# Minibinder variants against a DUF2442 domain-containing protein

Target, a DUF2442 domain-containing protein: MKMKLIDYKIPAECSRVSIEAIDNKLLIIFEPEHYGDFHCDLTDHVEEVPRIGDTAIFWNDEDRTRAIIARLSDENSSDLTDEHPYKAANDIWFQNAIRFRSEDQYRQITGVSYVHR

Starting binder, 66 residues: MTKELFKEIKKEIKKVFPNATKESFEFNIRASGETEEFYFEIKSKKGKKLLIKILELIFTFFKENQ

The site included an exposed strand around target V17 and I19, and a hydrophobic surface containing target M3, L5, I10, L26 and I28. The binder's first strand paired with the target strand through backbone hydrogen bonds, while its second helix covered the hydrophobic surface.

All structures and outcomes here were computed, not measured in an assay. Each variant was made from and compared with the current lead, initially the starting binder.

## The helix face and the paired strand

E56I replaced a helix glutamate that lay against target M3, K4 and L5 and hydrogen-bonded to the L5 backbone. It was predicted to weaken binding. The variant could not be placed reliably on the target, perhaps because an isoleucine side chain cannot make that bond.

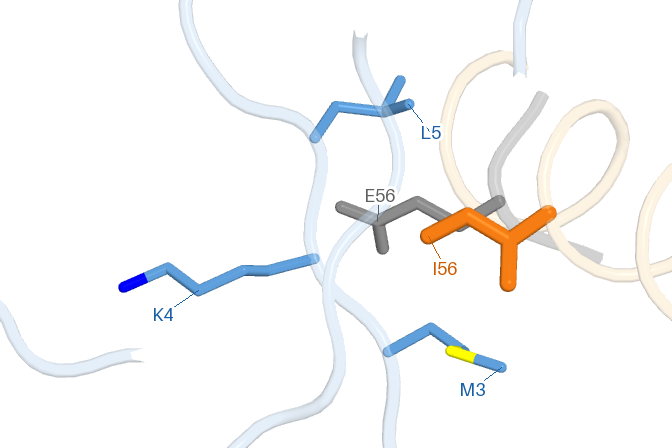
E56I near target M3, K4 and L5, with the old side chain gray, the new one orange and target residues blue. Throughout, dashed lines are the polar contacts of just the one model drawn; the text goes by what most predictions agree on, which may be fewer bonds.

N28G removed a strand side chain that touched target S18, at a position whose backbone paired with target V17 and I19. The mutation was predicted to be harmless but no improvement, and was not kept. Glycine held no steady contact, though new hydrogen bonds from binder S32 to target E20 and binder I42 to target S15 may have compensated.

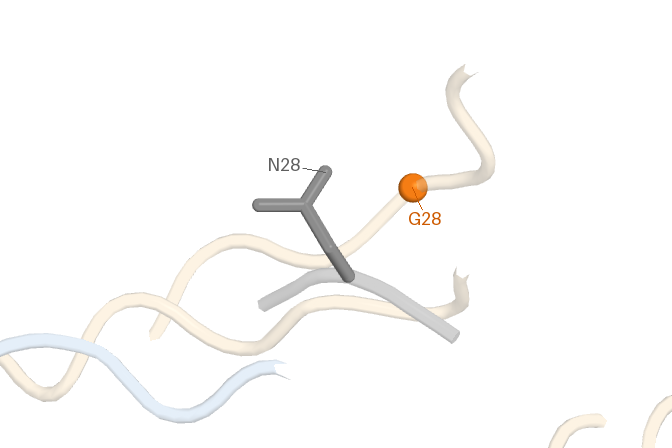
N28G, with the old binder laid onto the new pose and no target residue near enough to draw.

Binder F59 sat among target M3, L5, L42 and V46. Changing it to asparagine, F59N, was expected to hurt. No dependable pose emerged, and the likely problem was a polar amide facing hydrophobic side chains.

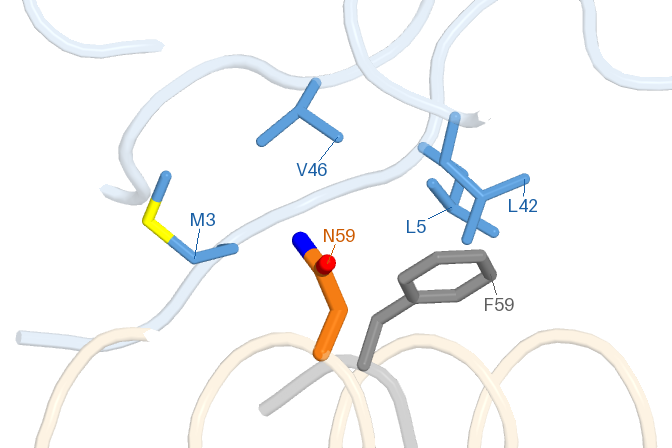
F59N with target M3, L5, L42 and V46.

E26D and F27P together changed strand residues that touched target R16 and target V17 and I19, respectively. The variant scored about level with the current lead and was set aside. Neither new residue kept a steady contact, as might be expected when proline interrupts a strand. The pose shifted, however, and binder L5, F6 and I9 reached target L26, A21 and I19, possibly offsetting the loss.

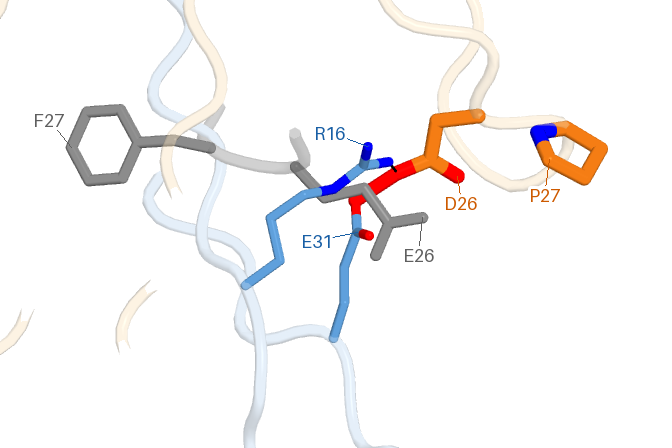
E26D and F27P with target R16 and E31, the old binder laid onto the new pose.

T60R replaced a threonine that rested on target K2 and hydrogen-bonded to the backbone of target M3. This variant was predicted to bind more weakly, and its placement was uncertain. Arginine may have lost the short-range bond while bringing positive charge close to the target lysine.

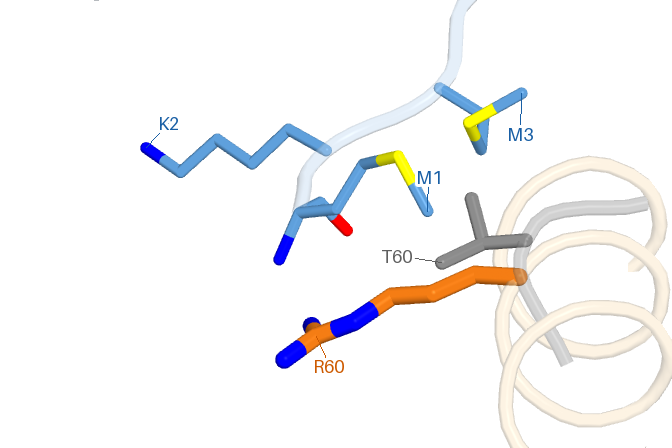
T60R beside target M1, K2 and M3.

I52Y enlarged a helix residue that contacted target L5 and I10. It scored below the current lead. With no trustworthy pose to inspect, one plausible reading is that the rigid aromatic ring fitted this patch less well than isoleucine.

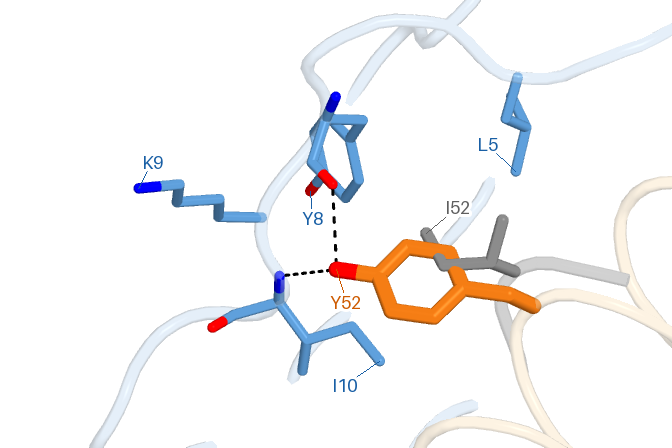
I52Y with target L5, Y8, K9 and I10.

E56L put leucine in place of the glutamate bonded to the backbone of target L5. The mutation was predicted to be harmful and left the complex poorly defined. Leucine suits helices better than isoleucine does, so their shared outcome pointed toward loss of the carboxylate as the cause.

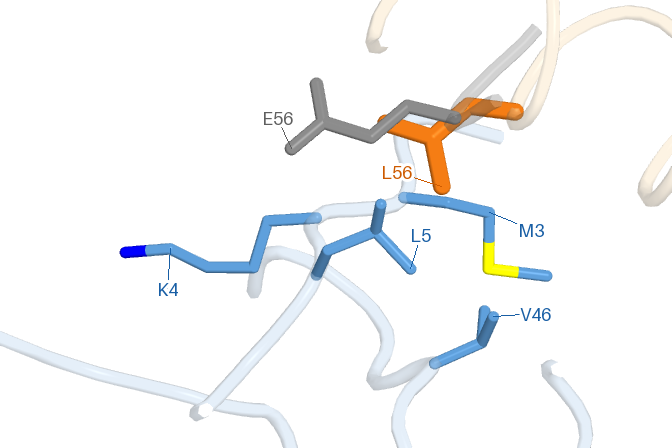
E56L with target M3, K4, L5 and V46.

R30T and K63E came together. Binder R30 had paired with the backbone of target I19 and touched target E20, while binder K63 lay against target M3. Predicted binding hardly changed, and neither was kept. T30 retained the strand contacts and added backbone pairing with target A21, and E63 still touched target M3, but binder E64 lost its hydrogen bond to target M1. Neither positive charge appeared essential.

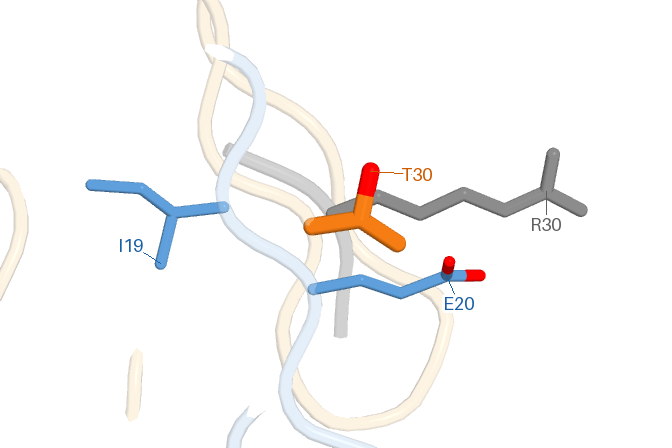
R30T beside target I19 and E20.

## The hydrophobic surface and the neighboring loop

L51R introduced a charge where the binder's leucine met target I10 and V17. It was expected to hurt binding. The binder had no well-defined position afterward, probably because burying arginine against nonpolar side chains is costly.

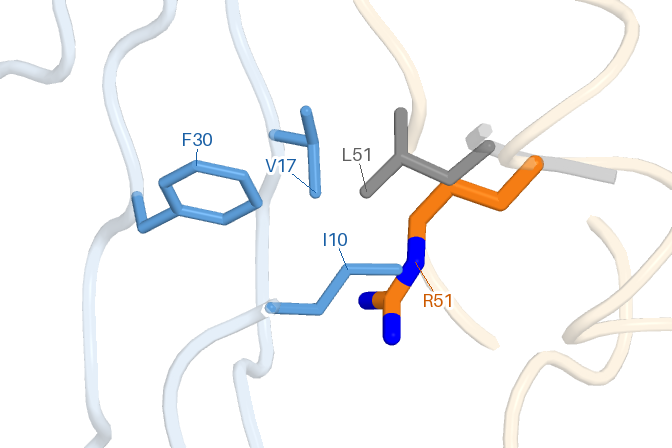
L51R with target I10, V17 and F30.

F59L exchanged the ring among target M3, L5, L42 and V46 for a smaller hydrophobic side chain. It was predicted to strengthen binding, and the variant became the current lead. Leucine still reached target M3, L5 and V46. Taken with F59N, this suggested that the pocket needed nonpolar character but accommodated leucine more comfortably than phenylalanine.

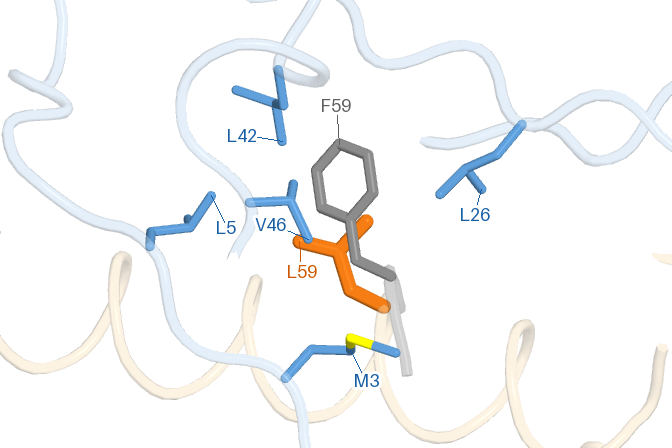
F59L among target M3, L5, L26, L42 and V46.

I42V shortened a loop residue that touched target C14 in the current lead. The change was predicted to be neutral and was not carried forward. Valine contacted target C14 and V17, so a slightly smaller branched hydrophobe seemed to serve equally well.

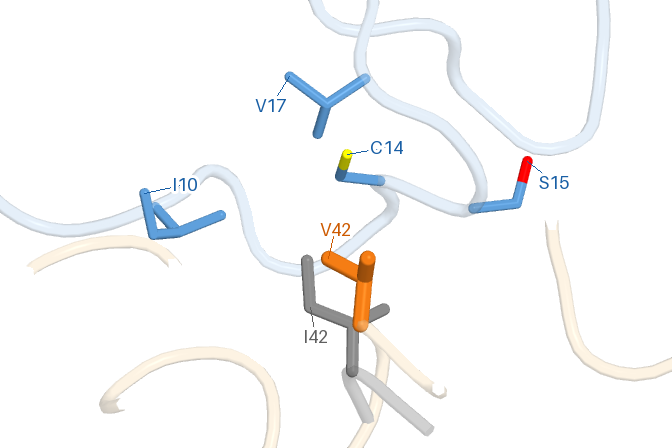
I42V with target I10, C14, S15 and V17.

K43R and L55K altered a loop lysine salt-bridged to target E33 and a helix leucine nestled against target L5 and I28. The pair scored far below the current lead and gave no reliable pose. Placing lysine on the hydrophobic surface was the likelier cause, since K43R preserved charge, but neither mutation was tested alone.

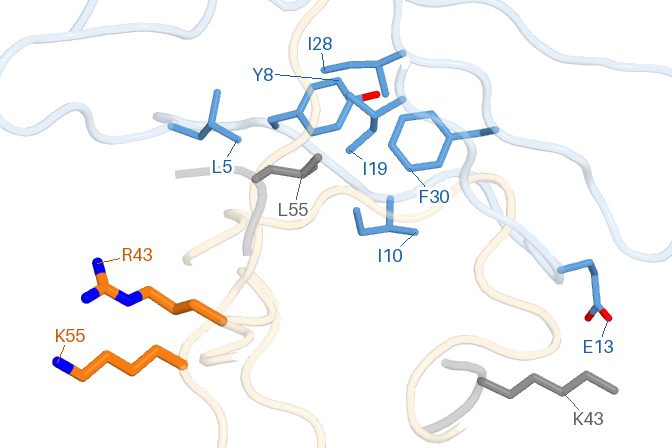
L55K and K43R, laid onto the earlier design's pose, with target L5, Y8, I10, E13, I19, I28 and F30.

E56L was tried again, now alongside binder L59. Here the glutamate touched target K4 and L5 and still bonded to the L5 backbone. The variant was predicted to bind far more weakly and could not be positioned with confidence. The apparent need for that polar anchor had survived the change at position 59.

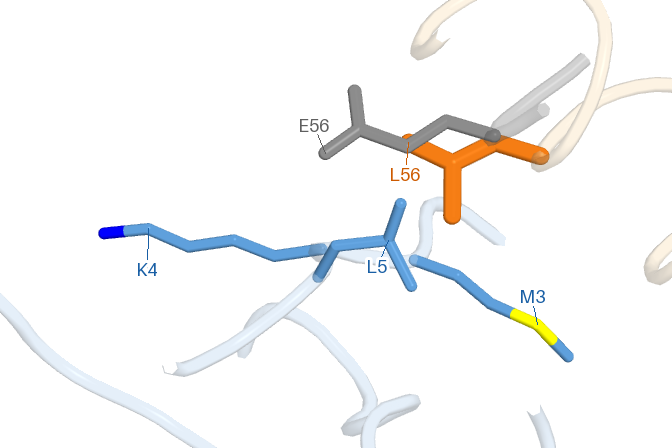
E56L beside target M3, K4 and L5.

## The start of the strand and the loop

F27N made a polar residue of the phenylalanine lying over target V17 and I19. It was predicted to make little difference, so the current lead stayed. Asparagine made no lasting contact and binder I58 lost target I19. Binder F6 reached target I19 and E20, however, and binder T2 met target N24, which may have balanced the losses.

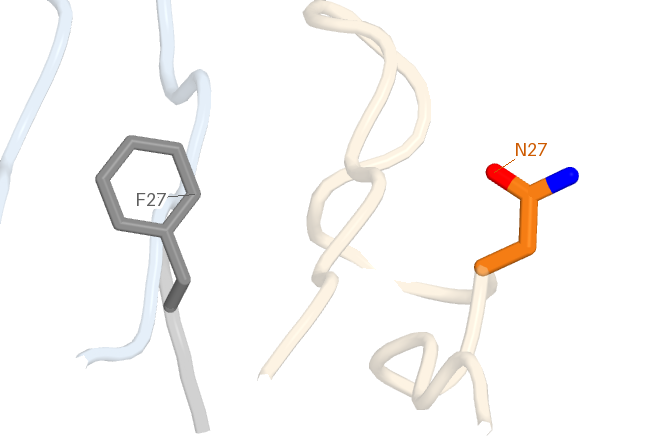
F27N, with the old binder laid onto the new pose and no target residue near enough to draw.

F25S and F27L replaced two strand rings, the first against target S15 and the second against target V17 and I19. This variant was predicted to bind much more tightly and became the current lead. Binder S25 hydrogen-bonded to the backbone of target S15, and L27 kept the hydrophobic contacts. Binder K43 also reached target S15, and binder K48 bonded to the backbone of target A12, although binder L51 lost target V17. Smaller side chains may have let this region settle closer, but their separate contributions were unresolved.

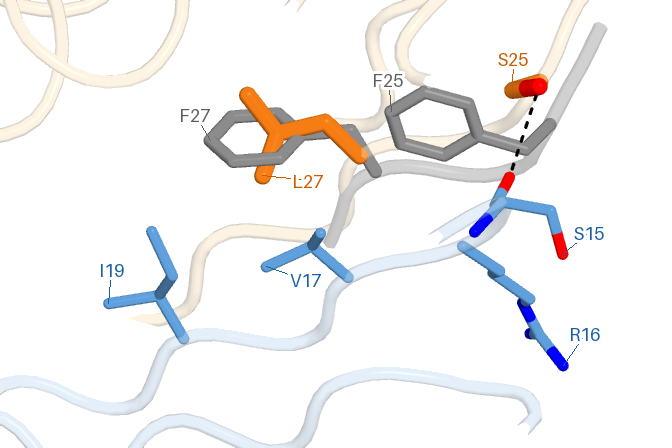
F27L and F25S with target S15, R16, V17 and I19.

I42T put a hydroxyl on the loop residue that now rested against target V17. It was predicted to be harmful. T42 formed a backbone hydrogen bond with target S15, but the pose shifted. Binder S25 lost its bond to target S15, and binder E26 lost both its salt bridge to target R16 and its pairing with target V17. Binder F38 paired with target I19, while binder E37 approached the like-charged target E20. Because similarly sized valine had been tolerated earlier, polarity was the likely problem.

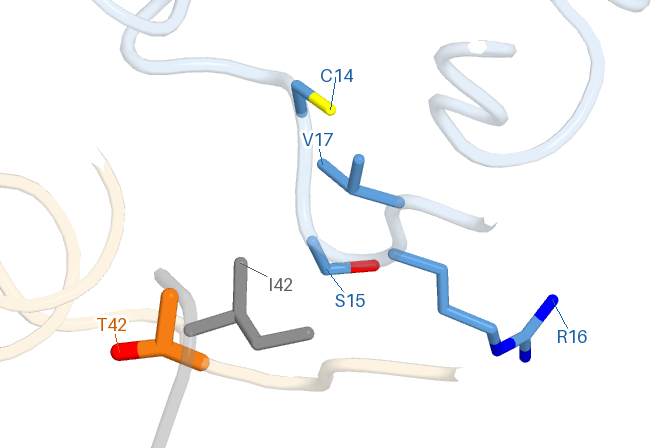
I42T with target C14, S15, R16 and V17.

## The C-terminal end of the helix

L59F restored the original ring where leucine contacted target M3, L5, L26 and L42. The reversion scored below the current lead. Phenylalanine kept those neighbors and added target V46, while binder S25 lost its bond to target S15. The larger ring may have disturbed the seating of the binder, consistent with the earlier preference for leucine.

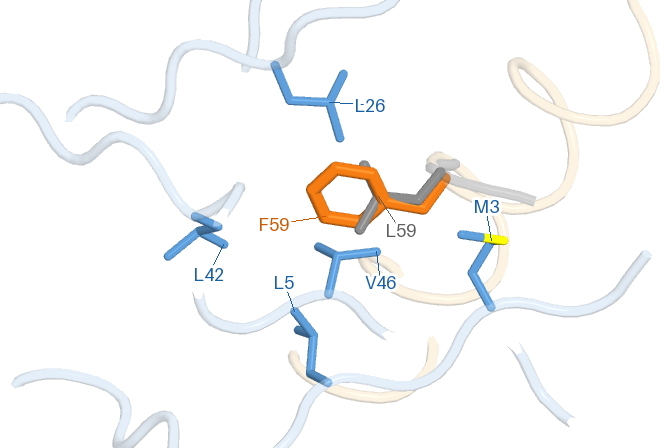
L59F among target M3, L5, L26, L42 and V46.

F62M replaced a ring that touched target A21 with a flexible side chain. It was expected to help, and was carried into the current lead. Methionine lay along target A21, N24, K25 and L26, although binder I58 lost contact with target L26. The unbranched chain probably followed this turn of the target better than a rigid ring could.

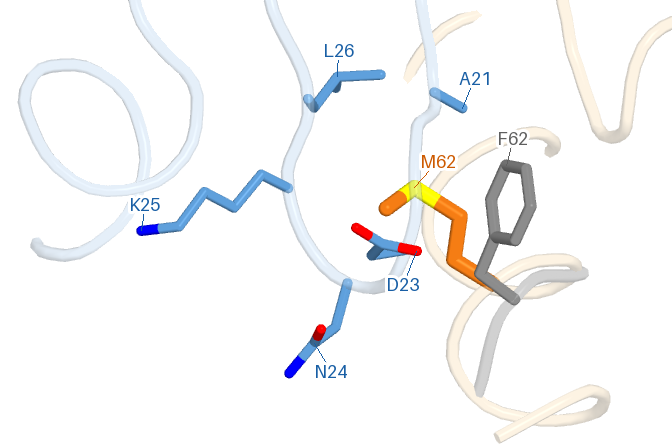
F62M with target A21, D23, N24, K25 and L26.

S25V and M62Q changed a serine that by now only grazed target S15 and the methionine spanning target A21, N24, K25 and L26. Together they were predicted to weaken binding and were not kept. V25 touched target S15, while Q62 retained target A21 and hydrogen-bonded to the backbones of target D23 and K25. Those bonds may not have repaid the lost nonpolar contact, though the valine could also have been responsible.

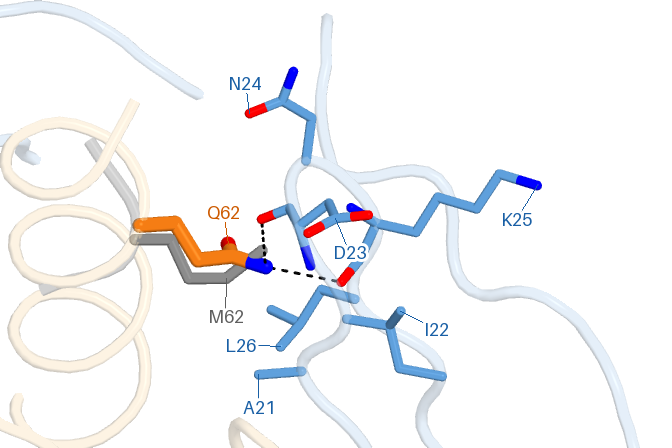
M62Q with target A21, I22, D23, N24, K25 and L26.

## The whole interface

The best design carried F25S, F27L, F59L and F62M. It scored far above the starting binder, and its interface was predicted with confidence.

Final sequence: MTKELFKEIKKEIKKVFPNATKESSELNIRASGETEEFYFEIKSKKGKKLLIKILELILTFMKENQ

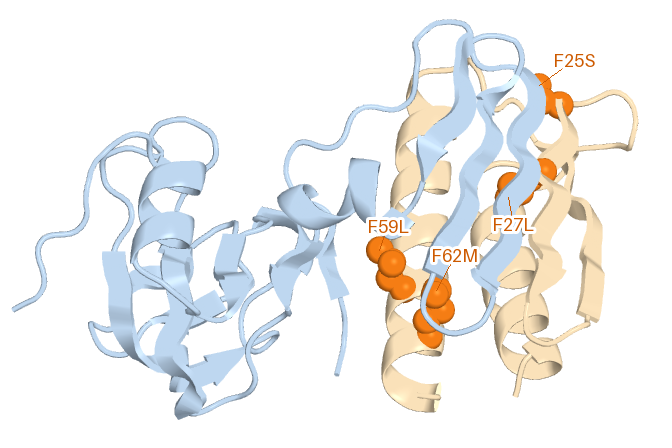
The final complex, with the target pale blue, the binder pale orange and side chains that differ from the start as orange spheres.

The predictions favored an aliphatic helix face, with binder L51, I52, L55 and L59 covering the surface around target M3, L5, I10 and I28. Leucine was preferred to phenylalanine or asparagine at position 59, and methionine to phenylalanine at 62. Beside that face, they favored keeping binder E56 and T60, whose side chains bonded to the backbone of target L5 and M3.

On the strand, the favored arrangement paired the backbone of binder positions 26, 28 and 30 with target V17, I19 and A21, and combined serine at 25 with leucine at 27. Several other strand mutations were tolerated. Binder loop position 42 suited a branched hydrophobe such as isoleucine or valine.

The changes to avoid, by these predictions, were charged or polar residues on the hydrophobic helix face, aromatic bulk at binder positions 52 and 59, threonine at 42, hydrophobic replacements for E56, and arginine at 60.